User: An aspartate sits in a surface loop of 5-carboxymethyl-2-hydroxymuconate isomerase from Litoreibacter. How does this antibody Fv meet it?

Target: MPHAEIKYSADMSLDTQAMMGLIETTVANHDSGAGAVKSRAYRVEDFQSTHVLITLTLLPKAHRDAAFMNALLADLTAGLKALVDQPCAFSLELAFNGPYYHTDYLQGAAT

Starting design: VH: QITLKESGPTLVKPTQTLTLTCTVSGFSLTDYRVHWIRQPPGKALEWLGVIFENDNKRYNAAFMSRLTITKDNSKNQVVLTMNNMDPVDTATYYCARRDKKLRGLDYWGQGTLVTVSS VL: DIQMTQSPSSLSASVGDRVTITCKASQDIINLLAWYQQKPGKAPKLLIYDASSRFTGVPDRFSGSGYGTDFTFTISSLQPEDIATYFCQQFYGGIITFGQGTKLEIK

Predicted complex (target, then binder):
């Protein structure tokens, strides 16, 4: 149940769909059991400095050790930098969910 | 109809400054970035630089000391200025646009040949 | 600094032939490669972007493939109107370099 957020200053024009697609593909290549990445992008009108801030949050699991996370971070960084074609400050953070996290699939009303 | 058209002098003397204007129609310069590319006769295309929707610029490092790209969104114009022209700068100069979602130059001007000679 | 090496520099083929042109990047560019057609005295026209995506209105006989450093452009069945020079172009991080071109002729 990974989640990705792409926050960027409104003075940038980014292909955020391509960036979200790259994040999902890269995560799947490193961890076939991760499932679909839920992602969204935020164009921020109220900002200082031209920038992109990207956060990917994963459940902590035994196989997601430092070596795994550093390899994933390196590949995500390389791919996302290739797609960001304007000068900007670039930041990418991988994080784990805290212990008070619930995730589920909500069904619609019964027929 | 999307169009781009390069205009300016076709003959420039060595050491002079070249100024070319790309006039666009059918799209807004606030929605698309515009590139300048040149092609010396019989040779490969050379990318010169880009002006982005937000007026940020990037230049090819080989030209950045003598190259300036500016624009006026309300006049639909992008302007290339290149100082200290030399006979090796003889080329056809193109402007071309790019959508942020398309990693290719989808519309090009017809090009203008600029000859640099005495 | 990403150099694009295109092969061959020229080739001659018959109508109906399958034509293949390659580009090699000096470093990993993932899939950020485009292909252009340029006829004499005309501006280039975009054919393929993102290595394999056909631009609007481009006939399906034109295709591209590749990832990383090695890229291929194919015309599945050469037509007389396909006489042109073909260029690859890399787009990694918004910096553009072009291949030197492949001149295609009908024999």
């Amino acid at each position: 149940m990974p989640h990705a957020e792409i926050k960027y200053s409104a003075d940038m024009s980014l292909d955020t769909q391509a960036m979200m697609g790259l994040i999902e593909t890269t995560v799947a290549n490193h961890d076939s059991g991760a499932g679909a990445v839920k992602s969204r992008a935020y164009r921020v009108e109220d900002f200082q400095s031209t920038h992109v801030l990207i956060t990917l949050t994963l459940l902590p699991k035994a196989h997601r050790d430092a070596a795994f996370m550093n390899a994933l971070l390196a590949d995500l960084t390389a791919g996302l930098k290739a797609l960001v074609d304007q000068p900007c400050a670039f930041s990418l953070e991988l994080a784990f969910n805290g212990p008070y996290y619930h995730t589920d699939y909500l069904q619609g009303a019964a027929t | 109809q999307i169009t781009l058209k390069e205009s300016g002098p076709t003959l420039v003397k060595p050491t002079q400054t070249l100024t070319l204007t790309c006039t666009v129609s059918g799209f807004s310069l606030t929605d698309y970035r515009v590139h300048w590319i040149r092609q010396p006769p019989g040779k490969a295309l050379e990318w010169l630089g880009v002006i982005f929707e937000n007026d940020n610029k990037r230049y090819n490092a080989a030209f950045m000391s003598r190259l300036t790209i500016t624009k006026d969104n309300s006049k639909n114009q992008v302007v290339l200025t290149m100082n200290n022209m030399d006979p090796v700068d003889t080329a056809t100069y193109y402007c071309a646009r790019r959508d942020k979602k398309l990693r290719g130059l989808d519309y090009w001007g017809q090009g203008t040949l600029v000859t640099v000679s005495s | 600094d990403i150099q694009m090496t295109q092969s061959p520099s020229s080739l001659s083929a018959s109508v109906g032939d399958r034509v293949t042109i390659t580009c090699k990047a000096s470093q990993d560019i993932i899939n950020l490669l485009a292909w252009y057609q340029q006829k004499p005295g005309k501006a280039p026209k975009l054919l393929i972007y993102d290595a394999s995506s056909r631009f609007t209105g481009v006939p399906d006989r034109f295709s591209g493939s590749g990832y990383g450093t090695d890229f291929t452009f194919t015309i599945s069945s050469l037509q007389p109107e396909d006489i042109a020079t073909y260029f690859c172009q890399q787009f990694y991080g918004g910096i553009i370099t072009f291949g030197q071109g492949t001149k295609l002729e009908i024999k």

Advisor: All structures and outcomes here are computed predictions, untested by experiment. HC and LC mark the binder's heavy and light chains, each numbered sequentially rather than by an antibody scheme.

That aspartate, target D85, forms salt bridges with HC R33 and R98. The HC also reaches the target's D11 to D15 loop, while the LC rests against a target helix at A82 and L83.

User: LC L32 lies against those two helix residues. How's binding affected by LC L32F?

Advisor: Very negatively, by prediction. No reliable bound arrangement emerges, perhaps because the rigid ring cannot fit where branched leucine does. The starting sequence remains the working design.

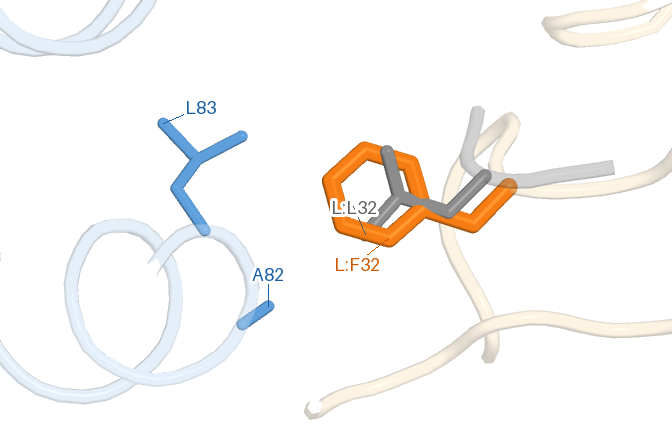
LC L32F beside target A82 and L83, with the old side chain gray, the new one orange and target residues blue. Throughout, dashed lines are the polar contacts of just the one model drawn; the description keeps to bonds found in a majority of the models.

User: HC R33 also hydrogen-bonds to target S13's backbone, HC N56 grazes target P87, and HC R103 pairs with target D15. Can I order HC R33T, N56F and R103K without worrying about losing binding?

Advisor: No, predicted binding drops sharply, and the complex is uncertain. Replacing two arginines that pair with aspartates is a plausible cause, though no substitution is isolated.

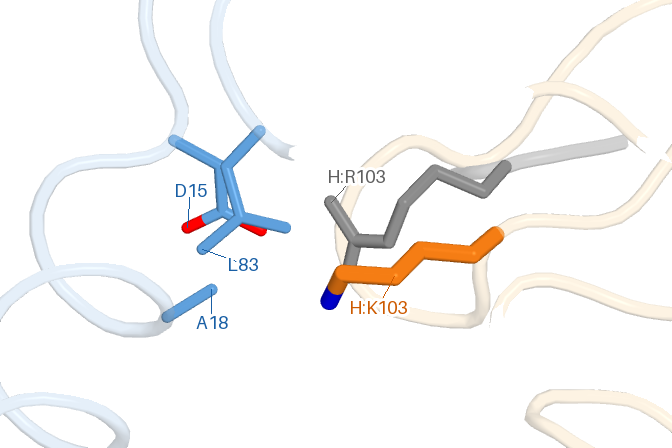
HC R103K near target D15, A18 and L83.

User: HC F52 covers target D85 and Q86, HC N54 bonds to target D11's backbone, and HC K101 touches target D15. Would HC F52R, N54M and K101Y hurt the binder's grip?

Advisor: Yes, they are expected to weaken it greatly. No dependable placement emerges. Losing both the ring and asparagine's hydrogen bond may loosen both target loops.

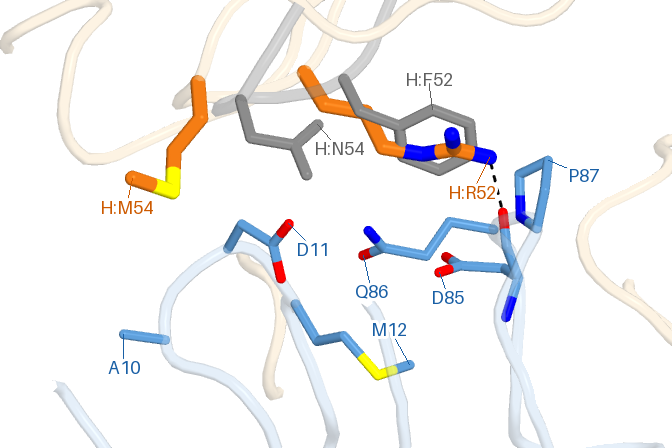
HC F52R and N54M near target D11, D85 and Q86.

User: HC R33 holds target D85 and S13, HC E53 brushes target S13, and LC F91 skims target A82 and D85. How's binding affected by HC R33K and E53R with LC F91L?

Advisor: The prediction is strongly negative, with no trustworthy contacts to inspect. Lysine keeps arginine's charge but lacks its broad hydrogen-bonding tip, which might matter, as might either other substitution.

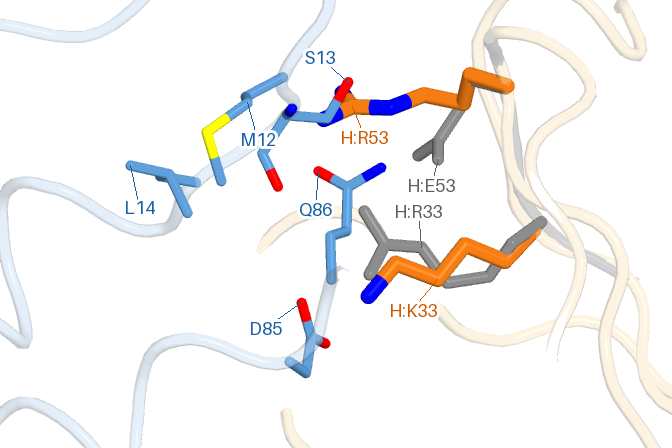
HC R33K and E53R, overlaid on the working design's pose, near target S13, D85 and Q86.

User: Can I safely order HC R33N, N56M and R98S? They replace both salt bridges to target D85 and the light touch on target P87.

Advisor: No, binding is predicted to fall steeply. The Fv finds no convincing position, plausibly because target D85 loses both positive partners.

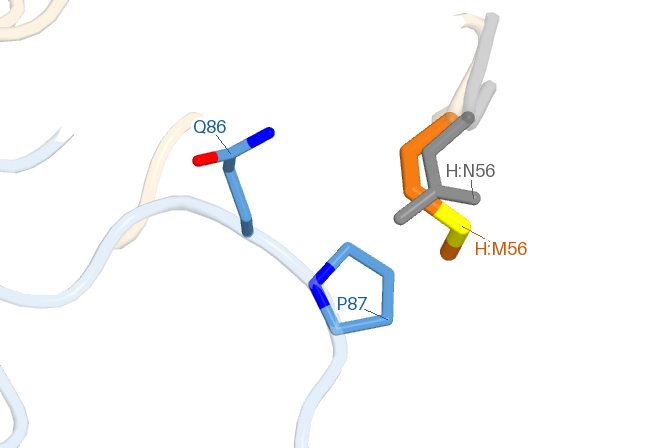
HC N56M, overlaid on the working design's pose, near target Q86 and P87.

User: HC F52 meets target D85 and Q86, HC R58 meets target P87, and LC L32 meets the helix. Would HC F52M and R58T with LC L32M hurt the grip?

Advisor: Yes, modelled binding is much weaker, and the geometry is unresolved. Flexible methionines and a short threonine may reproduce the original packing poorly.

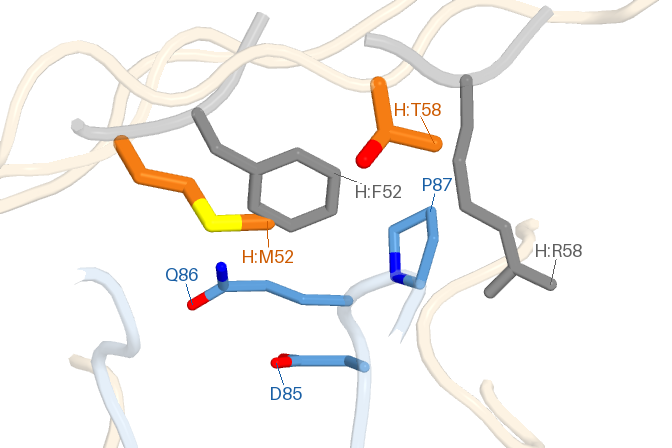
HC F52M and R58T beside target D85, Q86 and P87.

User: HC N56 only just reaches target P87. How's binding affected by HC N56Q?

Advisor: Positively, in the prediction. Glutamine lies against target P87 and hydrogen-bonds to its backbone and to target Q86. The extra methylene probably brings the amide within reach. HC N56Q joins the working design.

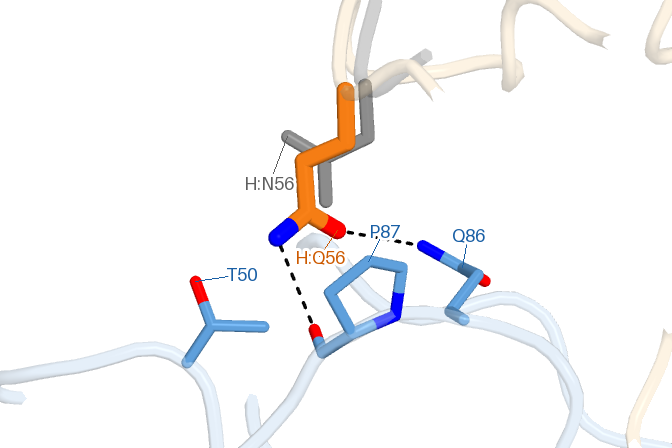
HC N56Q near target T50, Q86 and P87.

User: HC Q56 now makes those bonds, HC D99 has no lasting target contact, and HC K101 touches target D15. Can I order HC Q56N, D99N and K101G without losing binding?

Advisor: No, expect a large drop, with no reliable complex. Shortening the amide presumably undoes its gain, and the other substitutions may unsettle CDR-H3, the third HC binding loop.

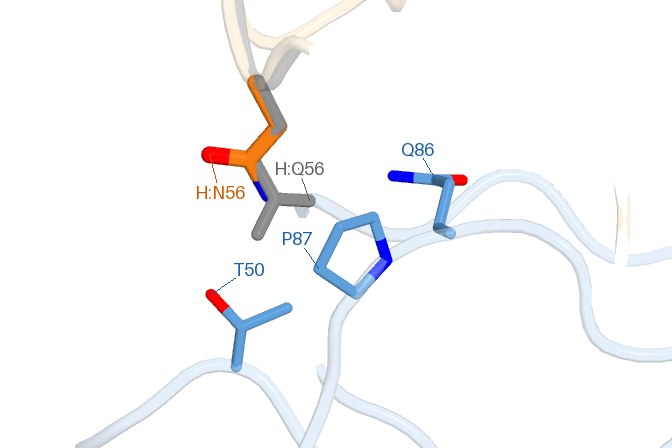
HC Q56N, overlaid on the working design's pose, near target T50, Q86 and P87.

User: LC I30 grazes target L22 and A82, LC F91 now rests on target D85, and LC G93 shares a backbone hydrogen bond with target A82. Would LC I30V, F91K and G93L hurt the grip?

Advisor: Yes, predicted binding weakens greatly. Valine and leucine only brush the target, lysine makes no steady contact, and the backbone bond disappears. The HC shifts too, gaining bonds to target S13 and D11's side chain but losing others, including HC Q56's to target Q86. Leucine may crowd the helix, though losing the ring could also contribute.

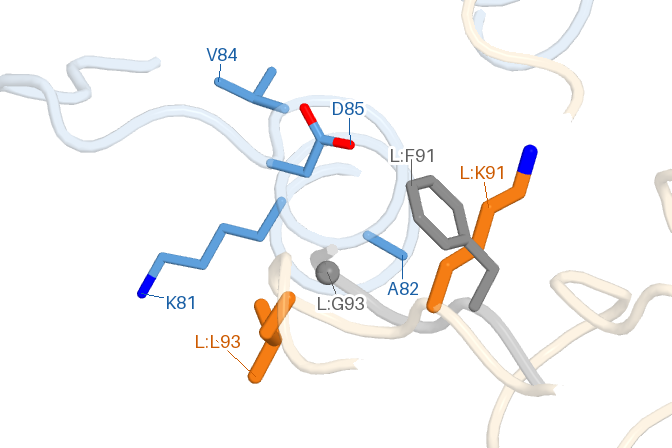
LC G93L and F91K near target K81, A82 and D85.

User: HC E53 skims target S13, HC Q56 bonds to target Q86 and P87, and LC G93 to target A82. How's binding affected by HC E53D and Q56N with LC G93L?

Advisor: Very negatively, as modelled, with no credible docking. Both shortened side chains lose reach, and leucine may again obstruct the backbone's approach.

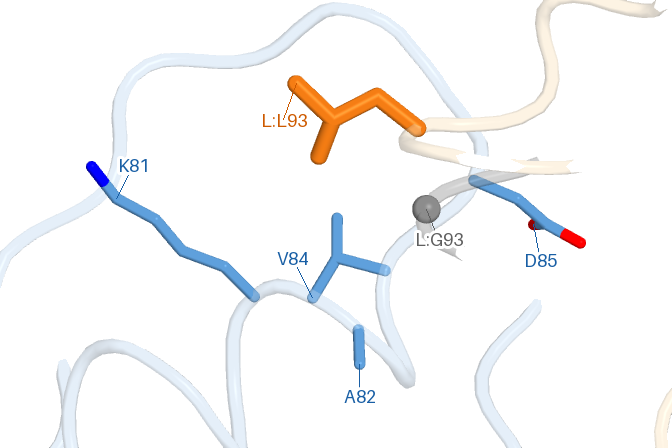
LC G93L beside target K81, A82, V84 and D85.

User: HC R103 pairs with target D15, while LC L32 and Y92 both touch target A82. Can I order HC R103Y with LC L32M and Y92S without worry?

Advisor: No, computed binding falls a long way, and placement is uncertain. Giving up a salt bridge while altering the helix packing is a likely explanation.

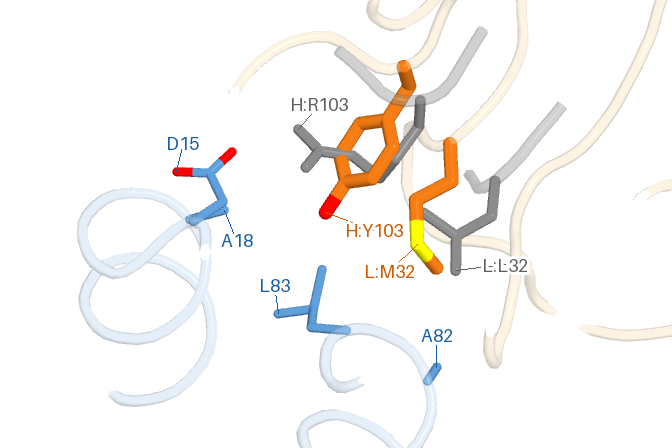
LC L32M and HC R103Y near target D15, A82 and L83.

User: HC F52 spans target D85 to P87, HC R98 pairs with target D85, and LC Y92 leans on target A82. Would HC F52S and R98Y with LC Y92A hurt the grip?

Advisor: Yes, severely, according to the prediction. No clear binding mode remains, possibly because two packing rings and a charged partner go together.

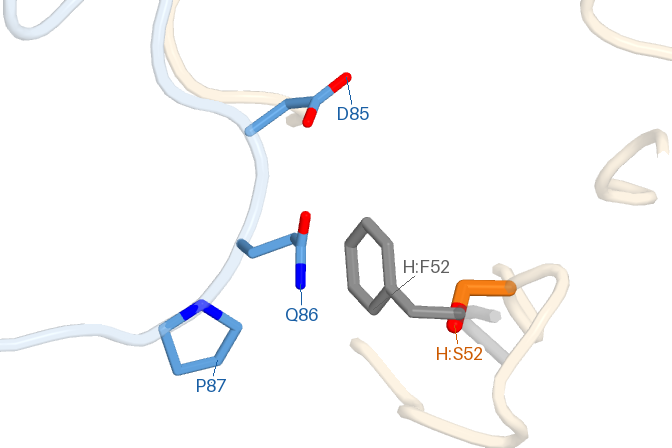
HC F52S beside target D85, Q86 and P87.

User: With HC F52 on that loop, LC I30 grazing target L22 and A82, and LC G93 bonded to target A82, how's binding affected by HC F52Y with LC I30F and G93A?

Advisor: Positively, the prediction says, and all three enter the working design. Tyrosine keeps the ring's packing and adds a hydrogen bond to target D85's backbone. Phenylalanine covers target A78, G79 and A82, small residues that leave room for a ring. Alanine keeps the backbone bond and nestles against target A82, while HC E53 settles onto target S13. Each substitution could help, but their shares are unknown.

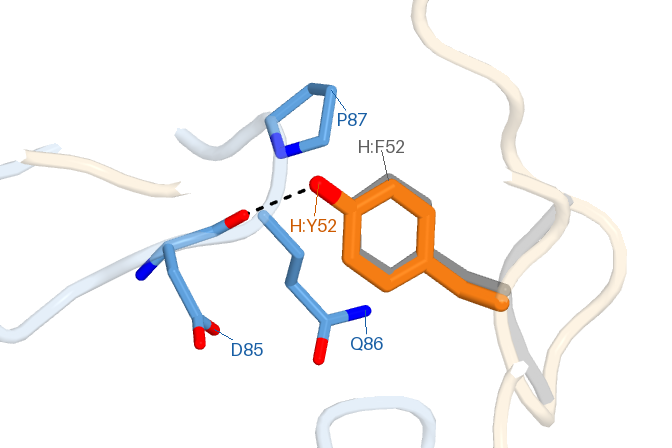
HC F52Y beside target D85, Q86 and P87.

User: HC Y52 and Q56 bond to the target's D85 to P87 stretch, and HC K101 touches target D15. Can I order HC Y52F, Q56N and K101G without losing binding?

Advisor: No, predicted binding drops. Phenylalanine still packs but lacks the bonding hydroxyl, asparagine loses steady contact, and glycine scarcely reaches target D15. HC E53 and R58 also lose their packing. The missing hydrogen bonds probably contribute.

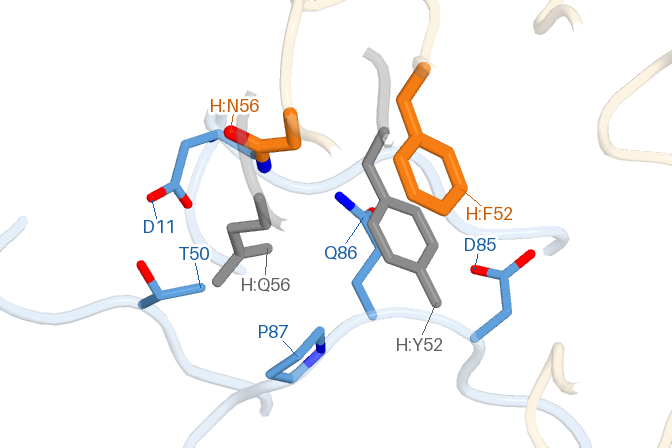
HC Y52F and Q56N near target D85, Q86 and P87.

User: Would HC R103L alone, replacing the salt bridge to target D15, hurt the grip?

Advisor: Yes, modelled binding weakens drastically, leaving no dependable complex. Leucine cannot pair with aspartate. The lysine and tyrosine variants also fared badly, albeit with other substitutions, so arginine's charge and reach may both matter.

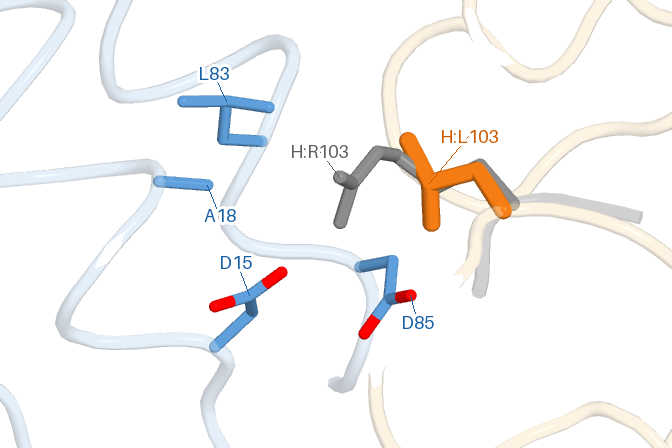
HC R103L, overlaid on the working design's pose, near target D15, A18 and L83.

User: HC K100 lies against target S13 and L14, HC K101 against target D15, and HC D106 has no steady target contact. How's binding affected by HC K100G, K101L and D106A?

Advisor: It is predicted to improve, so the working design takes all three. Leucine contacts target S13 and D15, while glycine and alanine make no lasting contact. HC E53 and N54 gain hydrogen bonds to target S13 and D11 respectively, although HC E53 loses its packing and HC R58 its bond to target D85's backbone. CDR-H3 may sit more comfortably, but the contacts don't single out a cause.

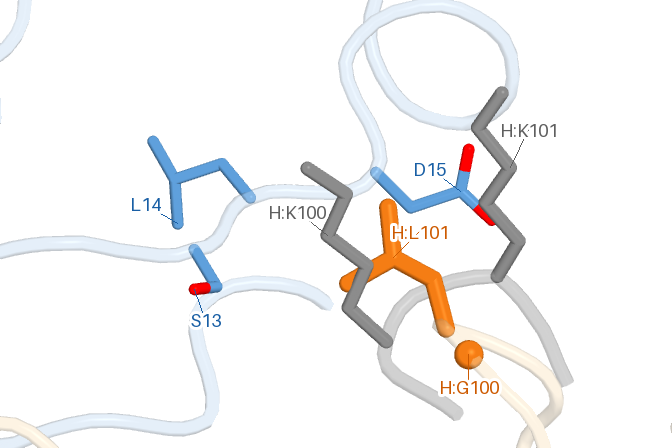
HC K101L and K100G beside target S13, L14 and D15.

User: HC Y52 bonds to target D85's backbone and covers target Q86 and P87. Can I order HC Y52R without worrying about binding?

Advisor: No, a large loss is predicted. Arginine keeps the backbone bond and the contact with target Q86 but leaves target P87, and HC N54 loses its hold on target D11 and Q86. The ring seems to supply packing and support for its neighbor that the bond alone cannot.

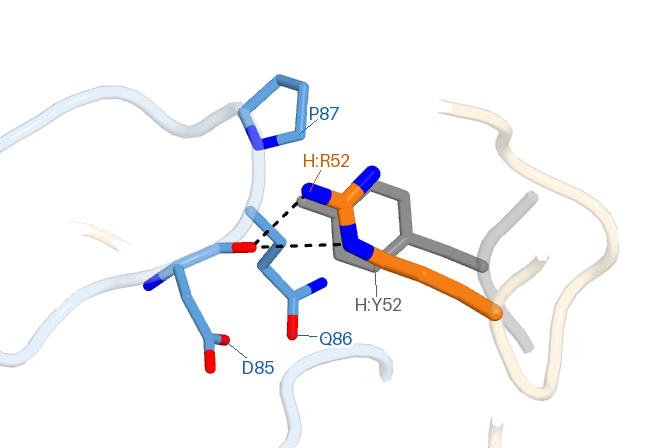
HC Y52R beside target D85, Q86 and P87.

User: Which design comes out best, and what does this target want?

Advisor: The best carries HC F52Y, N56Q, K100G, K101L and D106A with LC I30F and G93A. It is predicted to bind far better than the start, with a confidently modelled interface.

Final design: VH: QITLKESGPTLVKPTQTLTLTCTVSGFSLTDYRVHWIRQPPGKALEWLGVIYENDQKRYNAAFMSRLTITKDNSKNQVVLTMNNMDPVDTATYYCARRDGLLRGLAYWGQGTLVTVSS VL: DIQMTQSPSSLSASVGDRVTITCKASQDIFNLLAWYQQKPGKAPKLLIYDASSRFTGVPDRFSGSGYGTDFTFTISSLQPEDIATYFCQQFYAGIITFGQGTKLEIK

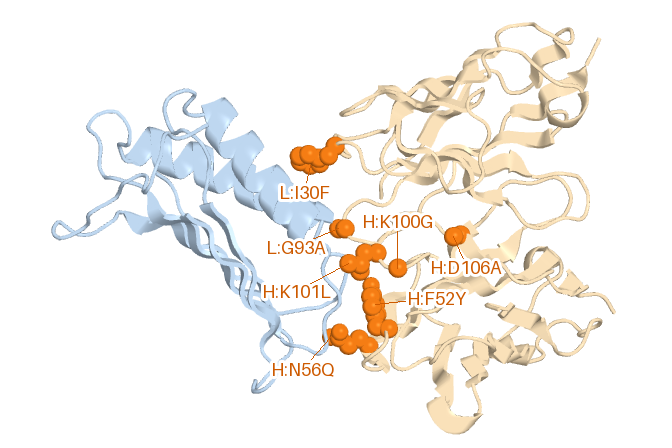
The whole final complex, with the target pale blue, the binder pale orange and side chains that differ from the start as orange spheres.

The predictions favor arginines facing the target's aspartates: HC R33 and R98 at target D85, and HC R103 at target D15. Along target D85 to P87, they favor an aromatic ring at HC 52, preferably tyrosine, and glutamine's longer amide at HC 56, with HC R58 alongside. HC E53 and N54 supply hydrogen bonds to the other target loop, where HC L101 adds packing.

Against the target helix, the favored surface is largely hydrophobic: LC F30, L32 and Y92, plus a small residue at LC 93 that preserves the backbone bond to target A82. Nearby, LC F91 rests on target D85.

The predictions argue against replacing the salt-bridging arginines, removing the ring at HC 52, or adding bulk such as phenylalanine at LC 32 or leucine at LC 93. Support is most direct for HC 52, 56 and 103 and LC 32, each changed alone; the other preferences rest on combined substitutions and modelled contacts.